# A nanobody against ornithine acetyltransferase/N-acetylglutamate synthase

The starting nanobody lay across a helix and its neighbouring loops on the bifunctional ornithine acetyltransferase/N-acetylglutamate synthase of a Chloroflexota bacterium. All structures and binding effects here were predicted by a model, not measured at the bench.

Target: MITVRVGGAASHSEASLAARSVASSSLVKTAIHGGDPNWGRIVCALGYSGAEMAIDRLHLSIGGMVVFERGGGVEVDLGAVRHAFEQPEIEIVATLGIGDGIAEAWGCDLSEEYVRINADYTT

Starting nanobody: QVQLVESGGGSVQAGGSLRLSCAASGYTSSIGFVGWFRQAPGKEREGVAALFMIGGRAYYADSVKGRFTVSLDNAKNTVYLQMNSLKPEDTALYYCAAYDDDGSESSPSSGQLYWGQGTQVTVSA

Backbone model:
Amino acid sequence: MITVRVGGAASHSEASLAARSVASSSLVKTAIHGGDPNWGRIVCALGYSGAEMAIDRLHLSIGGMVVFERGGGVEVDLGAVRHAFEQPEIEIVATLGIGDGIAEAWGCDLSEEYVRINADYTT
Amino acid sequence: QVQLVESGGGSVQAGGSLRLSCAASGYTSSIGFVGWFRQAPGKEREGVAALFMIGGRAYYADSVKGRFTVSLDNAKNTVYLQMNSLKPEDTALYYCAAYDDDGSESSPSSGQLYWGQGTQVTVSA
Repeated sequence: MITVRVGGAASHSEASLAARSVASSSLVKTAIHGGDPNWGRIVCALGYSGAEMAIDRLHLSIGGMVVFERGGGVEVDLGAVRHAFEQPEIEIVATLGIGDGIAEAWGCDLSEEYVRINADYTT
Repeated sequence: QVQLVESGGGSVQAGGSLRLSCAASGYTSSIGFVGWFRQAPGKEREGVAALFMIGGRAYYADSVKGRFTVSLDNAKNTVYLQMNSLKPEDTALYYCAAYDDDGSESSPSSGQLYWGQGTQVTVSA
């Protein structure tokens, strides 16, 4: 399960738009399932949500590890990130840098059948 | 892969305007966003603006909001940064970068920033 927490939005409504966009993104879910701390897919989902954000103050973490800040990706310890991705719940936290709006959203993990098929047949 | 070439930098007095270009070539169909970054002497590189390809939304750093505008010319695969009301503190080497992700499930090789060479902007008082 993926939990998305958005803070620093212009309003609660905008935080909800951002959180739902990330939580519903199939590209984000696929990256998380593959053990890929892909901050770019998260940034794209935020940018598509319509929520206002200050690109120089955007801050992202996955499983407690910072992966993006100040407009760029941050190098992460892949072992620590893989350990976090093995947990039954993975948390994504995004801070938009605008105001004090907050929201949460939840994404369904890829189905167990989808996960087994990917693991068995993926390149 | 994606190749980026910046142009349009130069010297201008405070209050003036410049327009930077970031021409993209190569395989560009999977670019998610293009960002503009700058690095002043002795400082870390900072994000200035970003343009998201789907929906065309633009985002800015507070220090440039209202003065800078990012736009896209699809026909030329070129992203522009229009810089108005320039200030001496805008002096920096300006880079464009593209986030390219073809949506593959391949682990870590997907989703990289590709950088241009940079173009110098100098704003005198």

Numbering is sequential along each chain, not by an antibody scheme. The binder's Phe33 (CDR1) and Phe52 (CDR2) covered target Val43 and Cys44. Its Arg57 and Tyr59 hydrogen-bonded to the backbone where that helix ends, and in CDR3 its Asp101 paired with target Arg41. Each variant was built on and compared with the best design so far, called the reference.

## The helix face and its edges

Ala50Pro/Ser110Asn scored below the starting design. Binder Ala50 in CDR2 had rested on target Ile55, while Ser110 in CDR3 grazed target Asp36, Asn38 and Arg41. The variant had no reliable pose, though proline may have strained the strand.

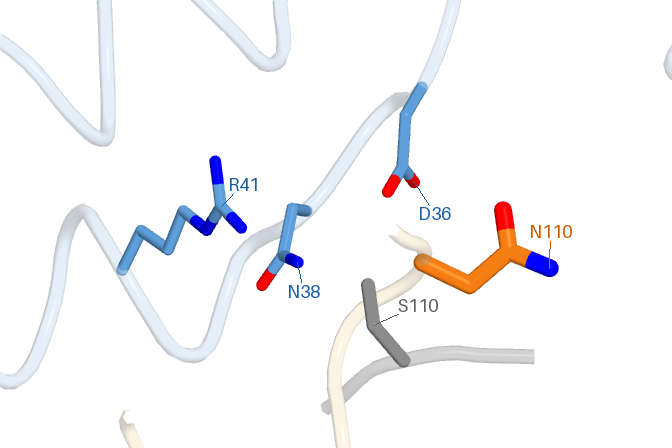
Ser110Asn near target Asp36, Asn38 and Arg41, with the old side chain gray, the new one orange and target residues blue. These views use one predicted model apiece and draw its polar contacts as dashes; a bond that most other predictions lack is treated as absent in the text.

Phe33Glu/Arg57Thr/Tyr59Trp greatly reduced predicted binding and could not be placed confidently. It put a charge against target Val43 and Cys44, and removed the side chains that bonded to the backbone of target Gly47, Gly50 and Ala51. Any of these could have been costly.

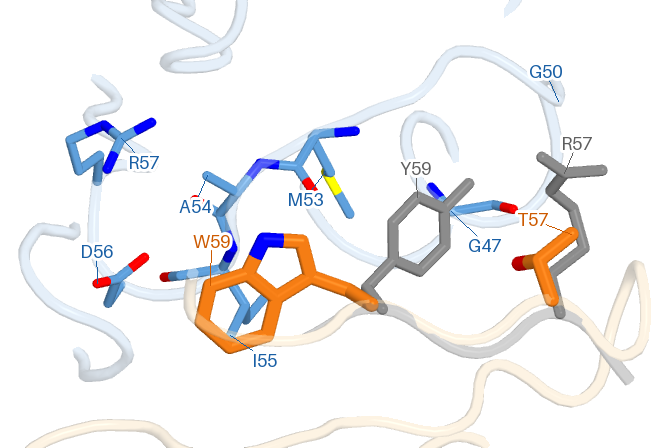
Tyr59Trp and Arg57Thr laid onto the earlier pose, near target Gly47, Gly50 and Met53.

With Phe33Val/Phe52Asn, predicted affinity was far lower, and the pose was again uncertain. Both rings had covered target Val43 and Cys44, with Phe52 also reaching Gly47, Tyr48 and Met53. Two smaller side chains, one polar, probably left this hydrophobic patch poorly covered.

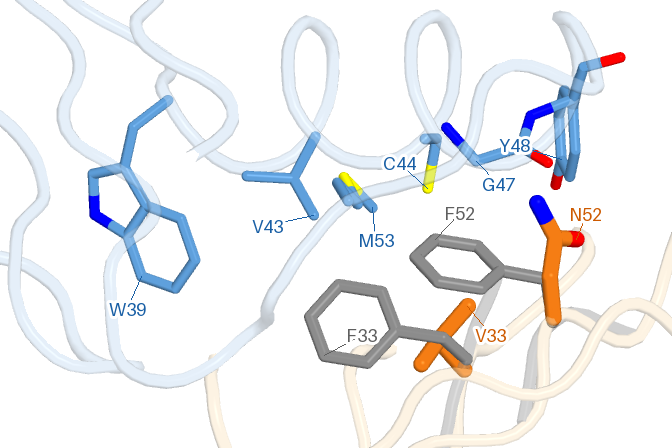
Phe52Asn and Phe33Val laid onto the earlier pose, near target Val43, Cys44 and Tyr48.

## CDR3 and the Asp36–Arg41 stretch

Glu105Val/Ser107Tyr scored above the starting design and became the reference. Valine kept the glutamate's contact with target Thr30. Ser107 had made no lasting contact, whereas tyrosine brushed target Asp36 and Leu78. The extra reach or the lost charge may have helped.

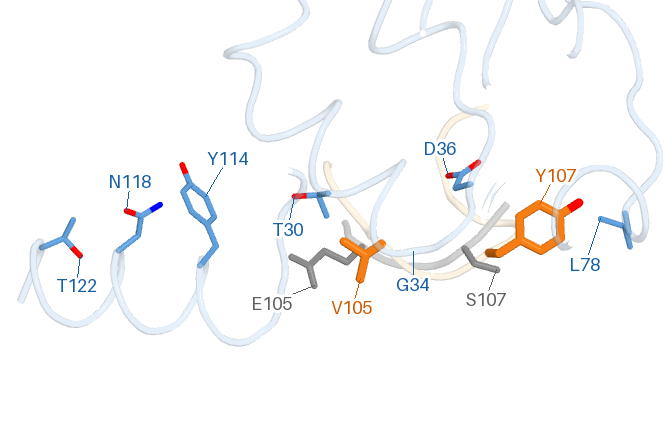
Ser107Tyr and Glu105Val with target Thr30, Asp36 and Leu78.

Asp101His/Gly111Leu is expected to reduce affinity sharply. Binder Asp101 had formed a salt bridge with target Arg41 and a hydrogen bond with Asn38, which Gly111 also skimmed. No dependable pose emerged, but histidine lacks the negative charge, and leucine may have crowded the loop.

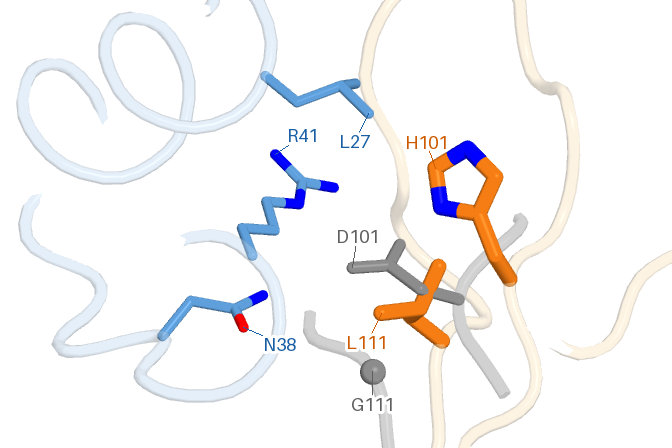
Asp101His and Gly111Leu laid onto the earlier pose, near target Leu27, Asn38 and Arg41.

## Around Trp39 and Cys44

For Ser30Asn/Phe52Met/Leu113Tyr, predicted binding was improved, and all three substitutions were carried forward. Position 30 in CDR1 stayed off the target, and Tyr113 in CDR3 took over leucine's contact with target Trp39. Met52 touched only target Gly47, but binder Tyr60 gained a backbone hydrogen bond to target Ile55. Flexible methionine may have let that edge settle closer.

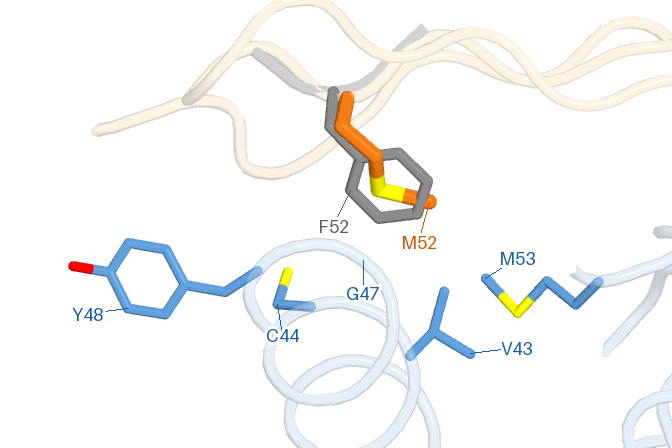
Phe52Met with target Val43, Cys44, Gly47, Tyr48 and Met53.

Arg57Thr/Ser106Ala/Tyr113Val scored far below the new reference, with no trustworthy pose. Binder Ser106 had held no stable contact, so the likelier causes were losing arginine's bond to the target Gly50 backbone or shrinking the side chain on target Trp39.

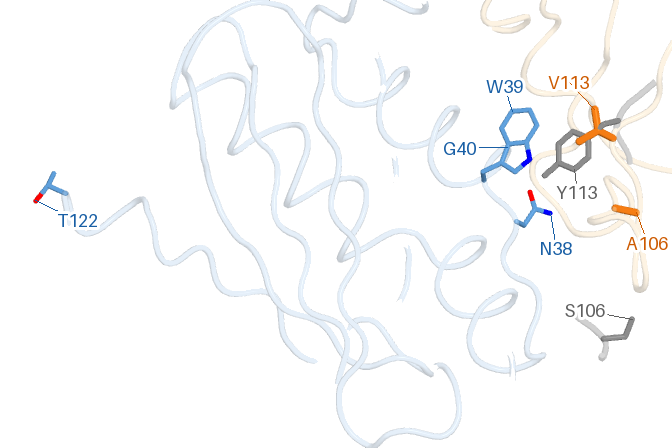
Tyr113Val and Ser106Ala with target Asn38, Trp39, Gly40 and Thr122.

Predicted affinity was also much lower for Phe33Met/Tyr107Ser/Tyr113Ile. Met33 kept target Val43 and Cys44 but lost Trp39 and Gly40. Ile113 still met Trp39, while Ser107 gave up a faint contact with target Gly34. The pose shifted, separating binder Ala50 from target Ile55 and binder Ile54 from target Tyr48, so the cost appeared to spread across the interface.

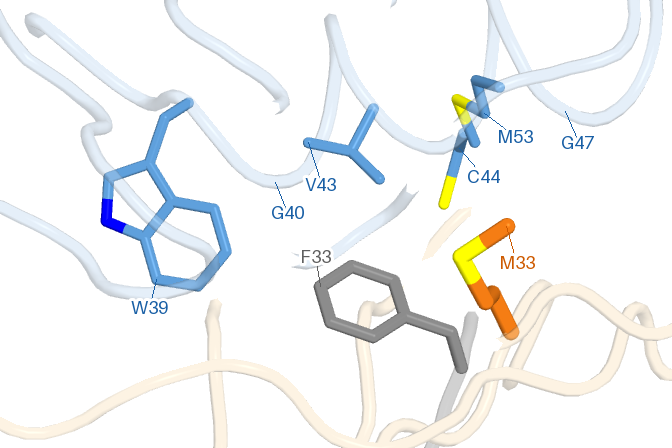
Phe33Met with target Trp39, Gly40, Val43 and Cys44.

## Arg41 and the far end of the helix

Asp101Asn/Ser109Phe lowered predicted binding substantially. Asparagine resembles aspartate but is neutral, and the salt bridge to target Arg41 disappeared. Phe109 in CDR3 traded serine's hydrogen bond to target Asp36 for packing against Pro37, Leu78 and Val81, and binder Tyr60 lost its backbone bond. The added hydrophobic contact apparently did not compensate.

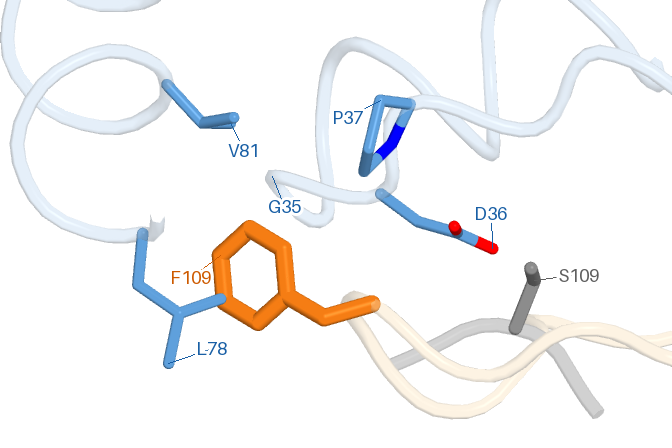
Ser109Phe near target Asp36, Pro37, Leu78 and Val81, with the old binder laid onto the new pose.

Arg57Leu/Tyr59His/Asp101Ser scored well below the reference. Leu57 leaned on target Tyr48 instead of bonding to Gly50. His59 bonded to the backbone of target Gly47 rather than Ala51, and Ser101 only grazed target Arg41. Two polar anchors vanished together, which probably explains much of the drop.

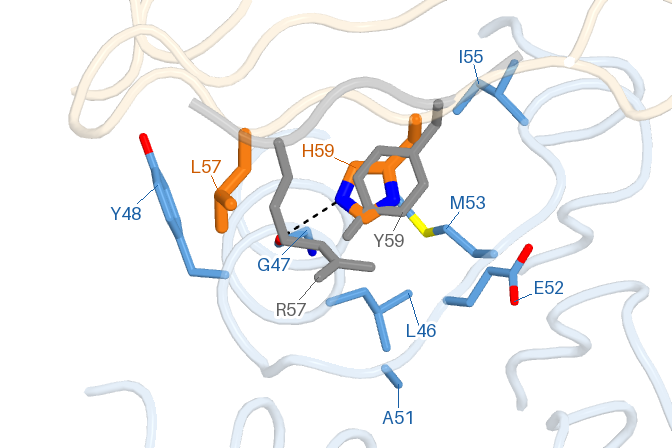
Tyr59His and Arg57Leu with target Gly47, Tyr48, Ala51 and Met53.

Phe33Ile/Ser109Thr left predicted binding essentially unchanged, and the reference stayed. Ile33 held target Val43 and Cys44 but not Trp39 or Gly40, while binder Tyr99 picked up Trp39. Threonine kept a hydroxyl and the hydrogen bond to target Asp36. A ring at position 33 therefore seemed dispensable here.

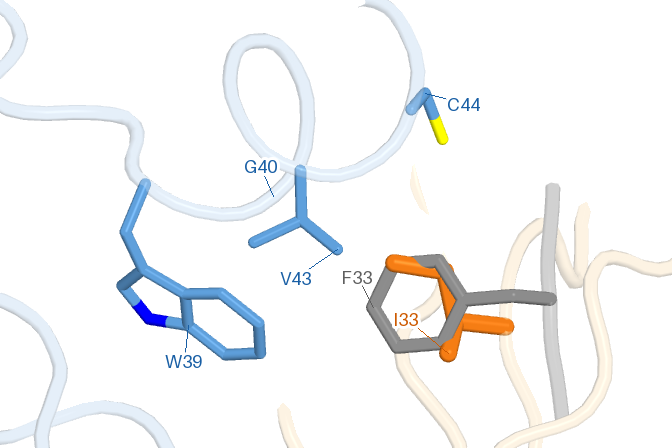
Phe33Ile with target Trp39, Gly40, Val43 and Cys44.

## The Gly47–Met53 surface and its neighbours

Tyr59Gln/Tyr113Phe is expected to reduce affinity. Gln59 bonded to the backbone of target Ala51 and Met53 but no longer covered Gly47, and Phe113 stayed on target Trp39. Glycine leaves a flat surface that may suit a ring better than an extra hydrogen bond, although the hydroxyl lost at 113 could also have mattered.

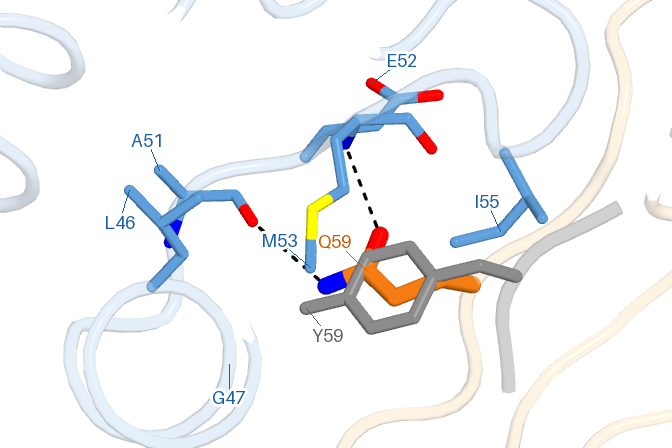
Tyr59Gln with target Gly47, Ala51, Glu52, Met53 and Ile55.

With Tyr59Phe/Gly103Ser/Tyr113Gln, predicted affinity was far higher, making this the reference. Phe59 kept the ring on target Gly47 and Met53 but gave up the bond to Ala51. Binder Arg57 now bonded to the backbone of both Gly47 and Ala51, perhaps using room the hydroxyl had vacated. Gln113 remained against target Trp39 and added a hydrogen bond to the Gly73 backbone. Ser103 in CDR3, like the glycine before it, only skimmed target Arg41. No single substitution can be credited.

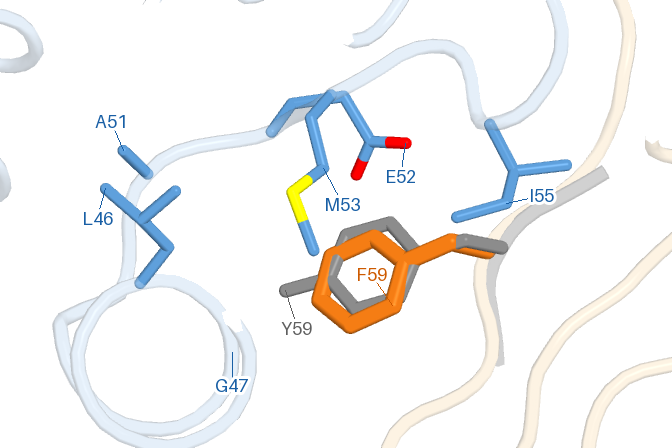
Tyr59Phe with target Gly47, Ala51, Glu52 and Met53.

Ile54Leu/Arg57Gly/Tyr99Thr caused a large fall in predicted binding. Leu54 still met target Tyr48, but Gly57 lost arginine's backbone bonds and its salt bridge with target Glu52. Thr99 touched only target Gly40, whereas tyrosine had also covered Trp39 and Cys44 and bonded to Asn38. Binder Asp101 lost target Arg41 as well, so both ends of the helix seemed less well held.

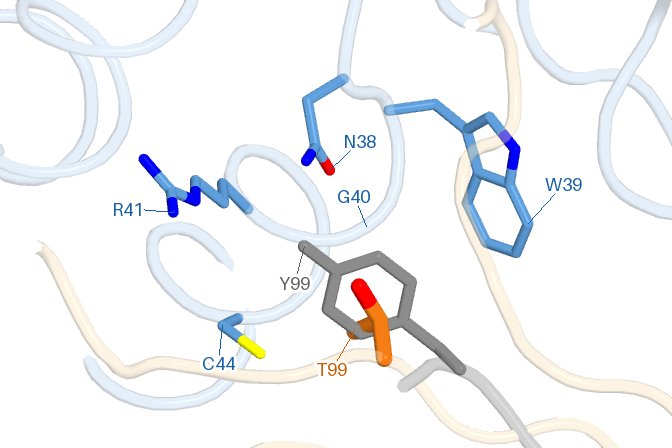
Tyr99Thr with target Asn38, Trp39, Gly40, Arg41 and Cys44.

Met52Phe/Phe59Tyr/Val105Gly scored far below the reference and gave no convincing pose. It restored two original residues over target Gly47 and changed a valine that by then had no steady contact. Since that aromatic pair had worked in earlier models, the contacts do not explain the size of the loss.

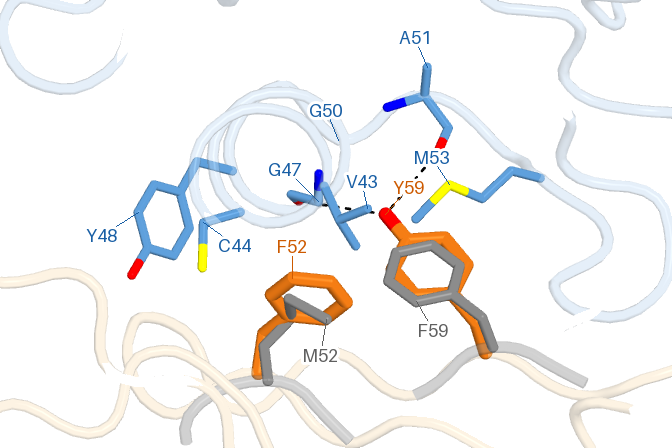
Phe59Tyr and Met52Phe with target Gly47, Tyr48, Ala51 and Met53.

For Phe33Gln/Phe59Leu/Ser103Pro, predicted binding was strongly reduced. Gln33 kept target Cys44 but lost Trp39 and Val43, Leu59 slid from target Gly47 toward Ile55, and Pro103 met target Leu27. The pose moved, pulling framework Phe37 off target Gly71 and Gly72. Poorer hydrophobic cover of the helix is a plausible cause.

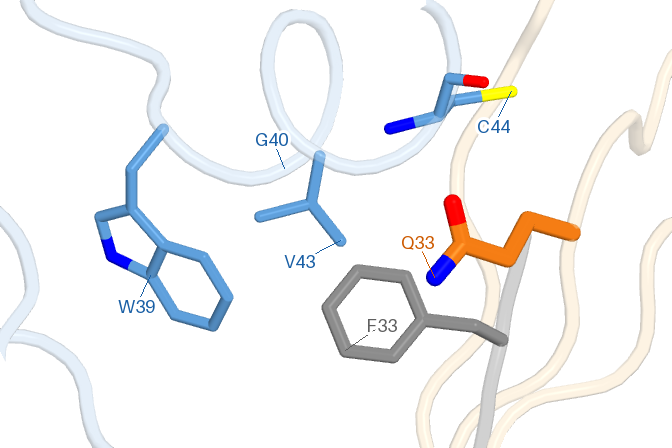
Phe33Gln with target Trp39, Gly40, Val43 and Cys44.

## What this target wants

The best design carried Ser30Asn/Phe52Met/Tyr59Phe/Gly103Ser/Glu105Val/Ser107Tyr/Leu113Gln. It scored far above the start, with a confidently modelled interface.

Final nanobody: QVQLVESGGGSVQAGGSLRLSCAASGYTSNIGFVGWFRQAPGKEREGVAALMMIGGRAFYADSVKGRFTVSLDNAKNTVYLQMNSLKPEDTALYYCAAYDDDSSVSYPSSGQQYWGQGTQVTVSA

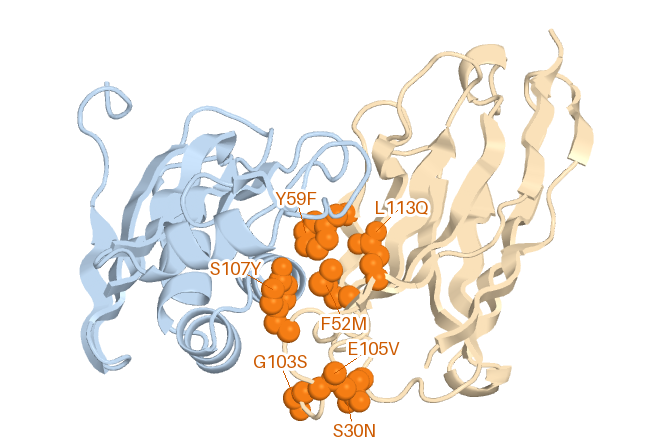
The final complex, with the target pale blue, the binder pale orange and side chains that differ from the start as orange spheres.

Substitutions always came in groups, so these preferences are inferences. Over the target helix from Trp39 to Tyr48, the predictions favor hydrophobic cover from the binder: phenylalanine or isoleucine at 33, methionine at 52, isoleucine at 54 and tyrosine at 99. At 59 they favor a phenyl ring on target Gly47 and Met53, with no need for a hydroxyl.

They also favor two charged anchors on the binder, Arg57 for the backbone at the helix end and target Glu52, and Asp101 for target Arg41. Every variant replacing either scored far lower. Toward the edges, the best design used binder Gln113 to touch target Trp39 and bond to Gly73, and Tyr107 to lie against target Asp36, Pro37 and Leu78. Its framework added backbone bonds to target Ile55 and Arg70.

The predictions argue against removing those charges, putting polar side chains at 33, shrinking Tyr99, or giving up polar anchors for extra hydrophobic contact at the rim.